Scientist: The target is a CheW-like domain-containing protein from Pseudidiomarina donghaiensis: MISVLPFHLAAQQYAVPLEHVLRVVPMLLPTQLPGAPANIAGVVSIHGQILPVIDLAHVFRLPELKVDLWTPMIWLSTSTRELLIPVSSVEEISQAV

The starting binder is a nanobody, numbered sequentially along its chain: QVQLVESGGGLVQAGGSLRLSCVVSGSVNINTAMGWYRQAPGKQRELVAAITYDDITYYVDSVKGRFTISKDNAKKTVYLQMNSLKPEDTADYFCNLHRFQPGRKDVWGQGTQVTVSS

Modelled complex:
Amino acid sequence: MISVLPFHLAAQQYAVPLEHVLRVVPMLLPTQLPGAPANIAGVVSIHGQILPVIDLAHVFRLPELKVDLWTPMIWLSTSTRELLIPVSSVEEISQAV
Amino acid sequence: QVQLVESGGGLVQAGGSLRLSCVVSGSVNINTAMGWYRQAPGKQRELVAAITYDDITYYVDSVKGRFTISKDNAKKTVYLQMNSLKPEDTADYFCNLHRFQPGRKDVWGQGTQVTVSS
């Protein structure tokens, strides 16, 4: 059993292992990055660190996510870097097999 | 339950300063963000500034460089330092706690009035 953070992209529910989740933060005003690949929605600065905002809905070929200042983003740590994922909503932490 | 209590409003001359405080009571989820909104007579409530747990801040353009949002986690208090005040800043100021979970409504304080005279 592992703890997961459930979330939605459009109508679909997904989950990410909690060990990779640093925090959920609001989207606020991410800076667009000129010339970035279509999968990169922009960047944000957190404590002087520039982090990519990944358009996961685009990666999964889902409908475009309608975002506002309060859209949640999941702040992830992978083996190679940290990144942020805008999502439609987040749920309560739960357990998975 | 979460409650928000604002204080620090009042009457001030243009060019003056005020510091608003918002004391949070109850349990606060780490995945929340807090902010200050304002509402002038006859206008819609607008977001003025916001701060996250990690001190990521947002300001509406009209207050950038004049207002500073901050927090003291030990005191469970969020502040709005308002400098170089203008008559256009006259409004009721409301503390807000934003909740990300579906079906959860934001928490609002009762507000504190700021009046800036010329």

Colleague: Every structure, gain and loss here is a computational estimate, not a measurement.

Scientist: True or false: swapping the binder's isoleucine 30 to proline and glycine 103 to serine would boost affinity.

Colleague: True, predicted affinity goes up, and this becomes the current lead. Pro30 only grazes target Arg23, as isoleucine does, while Ser103 newly brushes target Glu92. Elsewhere, binder Asn31 gains contact with target Arg23, and binder Gln101 with target Glu91. Both swaps restrict backbone freedom, so they may help by positioning their neighbours.

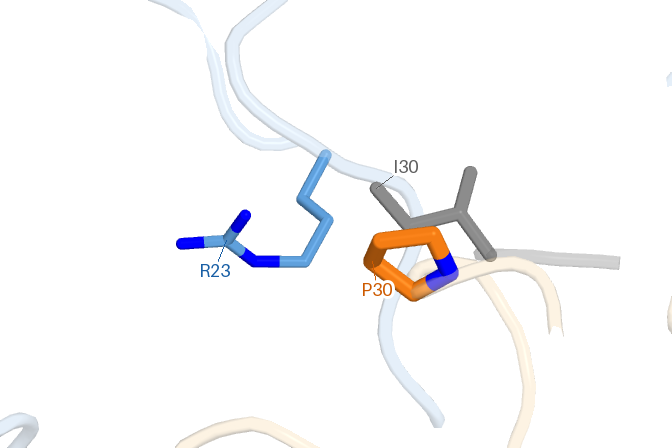
Isoleucine 30 to proline beside target Arg23, with the old side chain gray, the new one orange and target residues blue. Here and below, any dashes link polar atoms that lie close in one sampled model; the discussion ignores those that don't recur across predictions.

Scientist: What is your verdict on asparagine 31 to glycine, alanine 50 to methionine and glutamine 101 to alanine: help, hindrance or neither?

Colleague: A large predicted hindrance, leaving no reliable binding pose. In the current lead, Asn31 hydrogen-bonds to the backbone of target Val24, Ala50 rests against target Trp70, and Gln101 meets target Glu91. Methionine may crowd the tryptophan while the other swaps remove useful side chains.

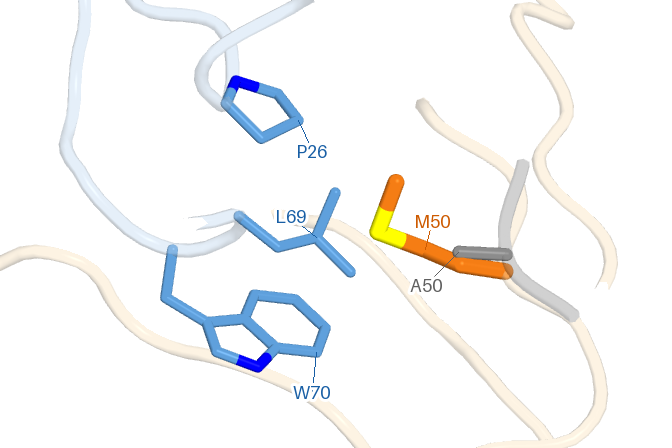
Alanine 50 to methionine, with target Pro26, Leu69 and Trp70.

Scientist: With tyrosine 53 to asparagine, isoleucine 56 to alanine and phenylalanine 100 to methionine, should we expect improvement?

Colleague: No, expect a steep decline, and the variant cannot be placed with confidence. Tyr53 normally lies against target Arg23, Ile56 against target Ile46, and Phe100 across target Val24, Val25, Pro26 and Pro72. Shrinking all three probably sacrifices too much nonpolar contact.

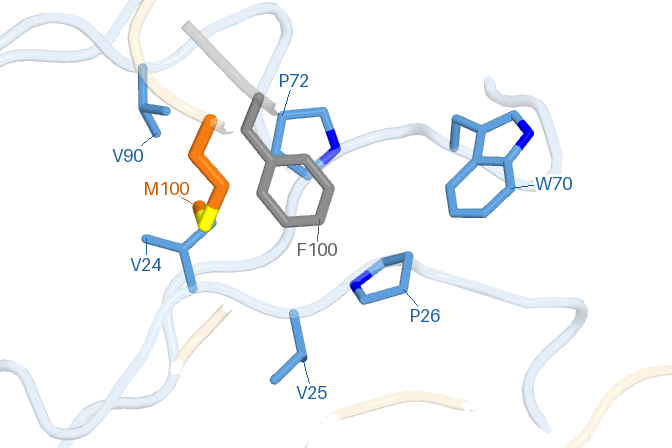
Phenylalanine 100 to methionine, laid onto the earlier pose near target Val24, Val25, Pro26 and Pro72.

Scientist: Is binding preserved, improved or reduced after asparagine 31 to aspartate, tyrosine 58 to glycine and proline 102 to leucine?

Colleague: Reduced, by prediction. Asp31 keeps the hydrogen bond to target Val24, and Leu102 adds a backbone bond to target Val90. But Tyr58 covers target Leu28, Leu29 and Leu69, whereas glycine only skims Leu28. Uncovering that greasy patch may outweigh the new contacts.

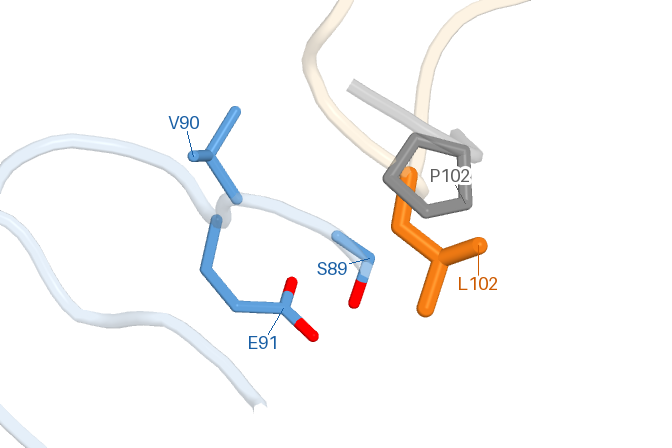
Proline 102 to leucine, with target Ser89, Val90 and Glu91.

Scientist: Are tyrosine 58 to isoleucine and arginine 104 to tyrosine favourable or unfavourable together?

Colleague: Strongly unfavourable, as modelled. Of the three target leucines, Ile58 reaches only Leu69, suggesting that a short branched chain cannot replace a broad ring. Binder position 104 also trades its salt bridge with target Glu92 for a hydrogen bond, and binder Ala33 loses target Pro26.

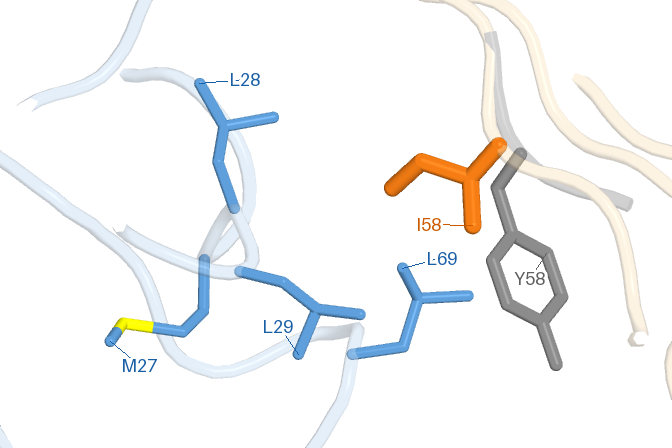
Tyrosine 58 to isoleucine, with target Met27, Leu28, Leu29 and Leu69.

Scientist: Does a round of proline 30 to arginine, glutamine 101 to arginine and serine 103 to glycine damage binding?

Colleague: It does; predicted binding suffers badly. Arg101 forms a salt bridge with target Glu92, but Arg30 brings a positive charge close to target Arg23, which binder Asn31 stops touching. Gly103 has no lasting contact. Repulsion and looser loops plausibly cost more than the bridge supplies.

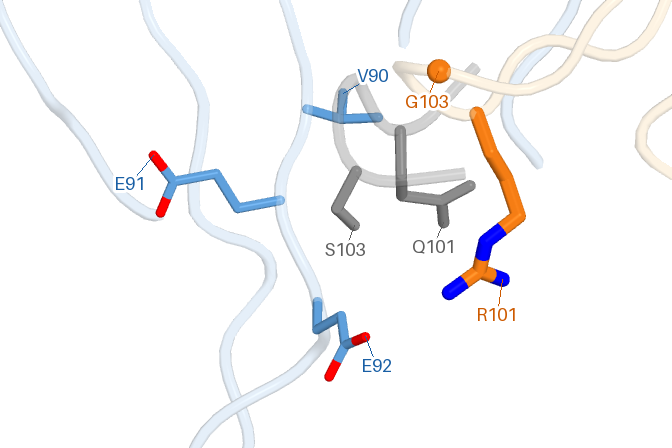
Glutamine 101 to arginine and serine 103 to glycine, with target Val90, Glu91 and Glu92.

Scientist: True or false: tyrosine 58 to lysine, histidine 98 to leucine and arginine 104 to lysine would raise affinity.

Colleague: False; computed affinity falls sharply, and no dependable pose emerges. Lys58 would put a charge beside the target leucines that tyrosine covers, and Leu98 removes a ring that leans on target Trp70. Lys104 stays positive but may not reproduce arginine's bridge to target Glu92. Any of these could contribute.

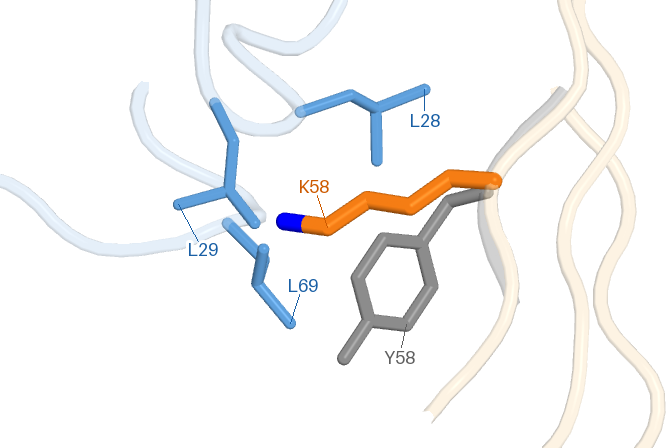
Tyrosine 58 to lysine, laid onto the earlier pose beside target Leu28, Leu29 and Leu69.

Scientist: Your verdict on phenylalanine 100 to tyrosine with arginine 104 to lysine: help, hindrance or neither?

Colleague: A hindrance in the predictions, although both swaps are conservative. Tyr100 retains target Val24, Val25 and Pro26 but loses Pro72. Lys104 hardly reaches target Glu92, perhaps because lysine is shorter than arginine, and the salt bridge disappears. This round cannot separate the two effects.

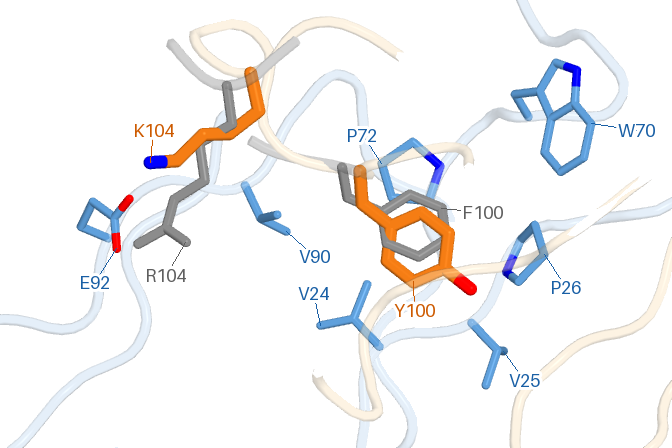
Phenylalanine 100 to tyrosine and arginine 104 to lysine, with target Val24, Pro26, Pro72 and Glu92.

Scientist: Should proline 30 to aspartate and tyrosine 53 to asparagine improve the binder?

Colleague: No, expect a decline. Asp30 could in principle pair with target Arg23, but it merely brushes target Val24. Asn53 gives up tyrosine's contact with that arginine, and binder Asn31 loses it too. An opposite charge nearby does not guarantee a salt bridge.

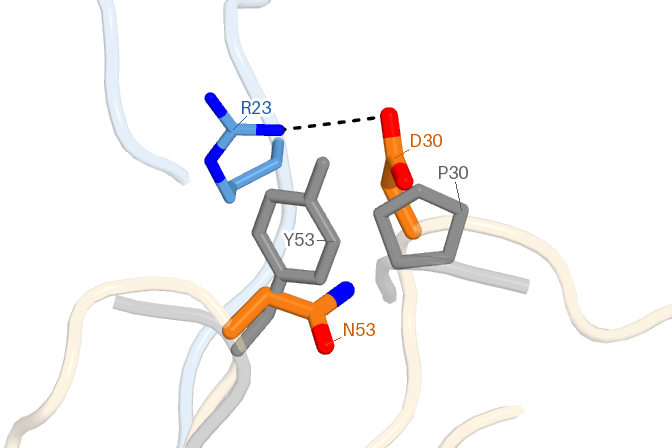
Proline 30 to aspartate and tyrosine 53 to asparagine, with target Arg23.

Scientist: Following phenylalanine 100 to valine and proline 102 to histidine, is binding preserved, improved or reduced?

Colleague: Greatly reduced, as computed, with no trustworthy placement on the target. Valine is probably too small to span the target surface from Val24 to Pro72 as phenylalanine does. Replacing Pro102, which touches target Ser89, may also loosen the binder's CDR3 loop.

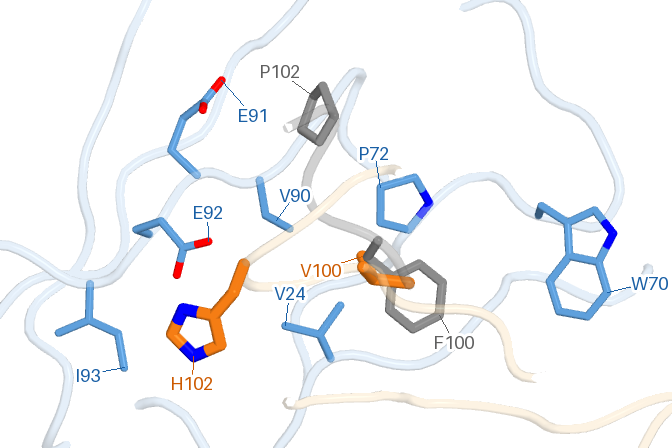
Phenylalanine 100 to valine and proline 102 to histidine, laid onto the earlier pose near target Val24, Pro72 and Val90.

Scientist: Is asparagine 31 to methionine with alanine 33 to glutamate favourable or unfavourable?

Colleague: Very unfavourable by prediction, and the pose is uncertain. Methionine's side chain cannot replace asparagine's hydrogen bond to the target Val24 backbone. Ala33 nestles against target Pro26 and Trp70, where a longer, charged glutamate would likely fit poorly.

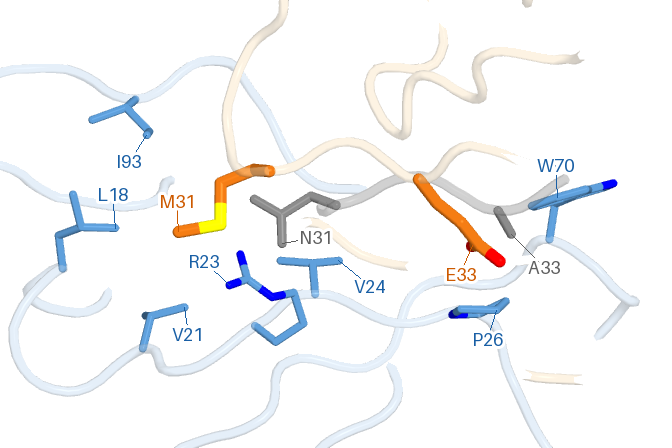
Asparagine 31 to methionine and alanine 33 to glutamate, with target Arg23, Val24, Pro26 and Trp70.

Scientist: Assess whether tyrosine 58 to isoleucine with serine 103 to aspartate damages binding.

Colleague: It does; modelled binding suffers heavily, without a convincing pose. The binder again loses its ring over the target leucines, and Asp103 would place a negative charge near target Glu92. Since the earlier Ile58 variant still has a pose, repulsion may add to the harm here.

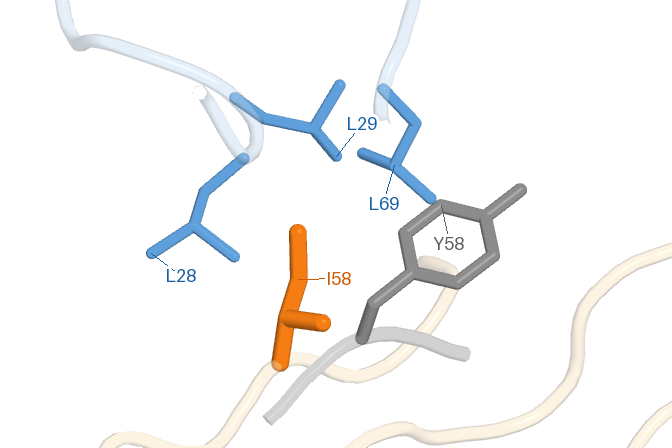
Tyrosine 58 to isoleucine, with target Leu28, Leu29 and Leu69.

Scientist: True or false: proline 30 to tyrosine and arginine 104 to proline would boost affinity.

Colleague: True, predicted affinity rises, making this the current lead. Tyr30 lies against target Arg23, a pairing that suits an aromatic ring. Binder Thr52 and Ile56 gain target Leu28, and Ile56 also reaches target Val25. Yet Pro104 abandons the bridge to target Glu92, and binder Asn31 loses target Arg23 and Val24, hydrogen bond included. Better nonpolar fit may compensate.

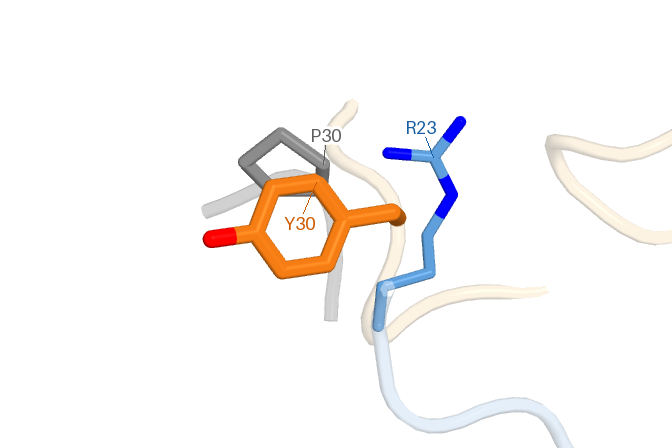
Proline 30 to tyrosine, with target Arg23.

Scientist: And tyrosine 30 to proline, phenylalanine 100 to tyrosine and glutamine 101 to methionine: help, hindrance or neither?

Colleague: A predicted help, and all three enter the current lead. Pro30 keeps contact with target Arg23. Tyr100 gives up target Val25, gains Pro72 and Val90, and hydrogen-bonds to the target Trp70 backbone. Where Gln101 meets only target Val24, Met101 also reaches Leu5 and Val21, a nonpolar patch suited to its flexible chain. Binder Asn31 regains its hydrogen bond and binder Tyr37 bonds to target Trp70, though a few contacts in the binder's CDR2 loop go. Tyr100 also appears in an earlier losing round, so its value may depend on its neighbours.

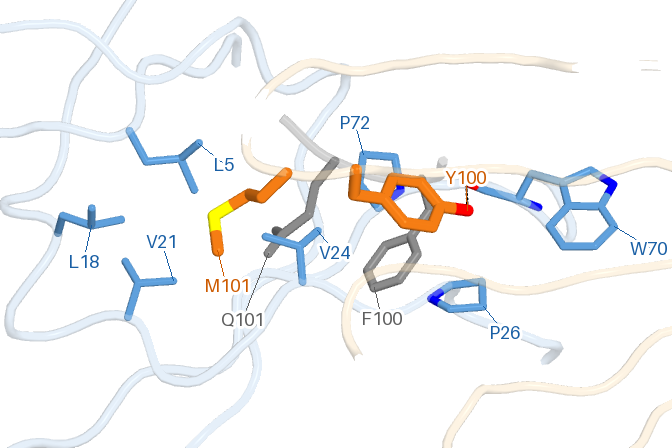
Phenylalanine 100 to tyrosine and glutamine 101 to methionine, with the old binder laid onto the new pose near target Leu5, Val21, Val24 and Trp70.

Scientist: If we introduce proline 30 to alanine and glycine 35 to methionine, should the binder improve?

Colleague: No, expect a large decline. Ala30 scarcely meets target Arg23, while Met35 presses on target Trp70, which glycine only grazes. Binder Asp54 now bonds to target His47 through its backbone instead, and binder Tyr58 and Tyr100 gain contacts. These changes do not readily explain so large a drop.

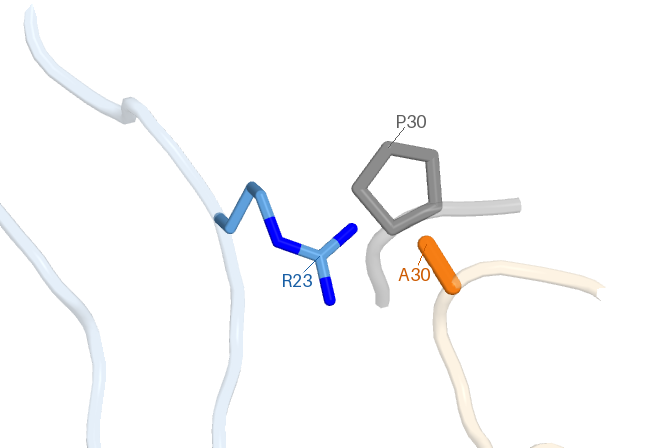
Proline 30 to alanine, with target Arg23.

Scientist: Is binding preserved, improved or reduced by alanine 50 to glycine, tyrosine 58 to tryptophan and proline 102 to leucine?

Colleague: Sharply reduced in the prediction, with the pose unresolved. Gly50 removes the methyl group against target Trp70, and tryptophan may be too bulky where Tyr58 meets target Leu29 and Leu69. Leu102 could disturb the backbone hydrogen bond that Pro102 now makes with target Ile93.

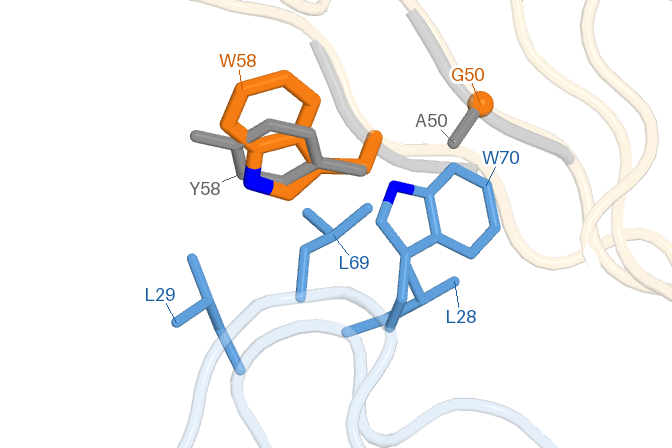
Tyrosine 58 to tryptophan and alanine 50 to glycine, laid onto the earlier pose near target Leu28, Leu29, Leu69 and Trp70.

Scientist: Which design is best overall?

Colleague: The lead from round fourteen, predicted to bind far better than the start, with a confidently modelled interface. It carries Pro30, Tyr100, Met101, Ser103 and Pro104: QVQLVESGGGLVQAGGSLRLSCVVSGSVNPNTAMGWYRQAPGKQRELVAAITYDDITYYVDSVKGRFTISKDNAKKTVYLQMNSLKPEDTADYFCNLHRYMPSPKDVWGQGTQVTVSS

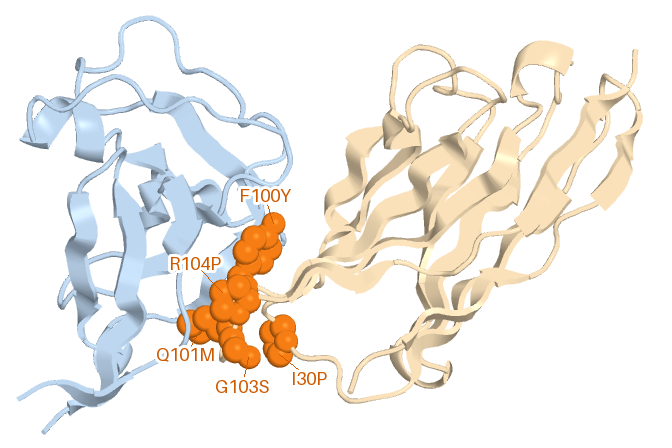
The whole final complex, with the target pale blue, the binder pale orange and side chains that differ from the start as orange spheres.

Scientist: So what does this target want from a binder?

Colleague: The predictions favour broad nonpolar coverage, anchored by hydrogen bonds to the target backbone. That means an aromatic ring at binder position 100 over target Val24 and Pro26, methionine at 101 against target Leu5 and Val21, and tyrosine at 58 on target Leu29 and Leu69, with binder Ile56 covering target Leu28 and Ile46. Around target Trp70, they favour keeping the binder's small Ala33, Gly35 and Ala50, alongside Tyr37 and His98. Near target Arg23, the binder does best with proline or tyrosine at 30, Asp54 for a salt bridge and Asn31 to bond to the neighbouring backbone. Binder prolines at 102 and 104 may steady CDR3.

They disfavour a charge at binder position 30, removing the ring at 100, replacing Tyr58, crowding target Trp70 and putting an acid beside target Glu92. Because every round combines swaps, each of these preferences remains an inference.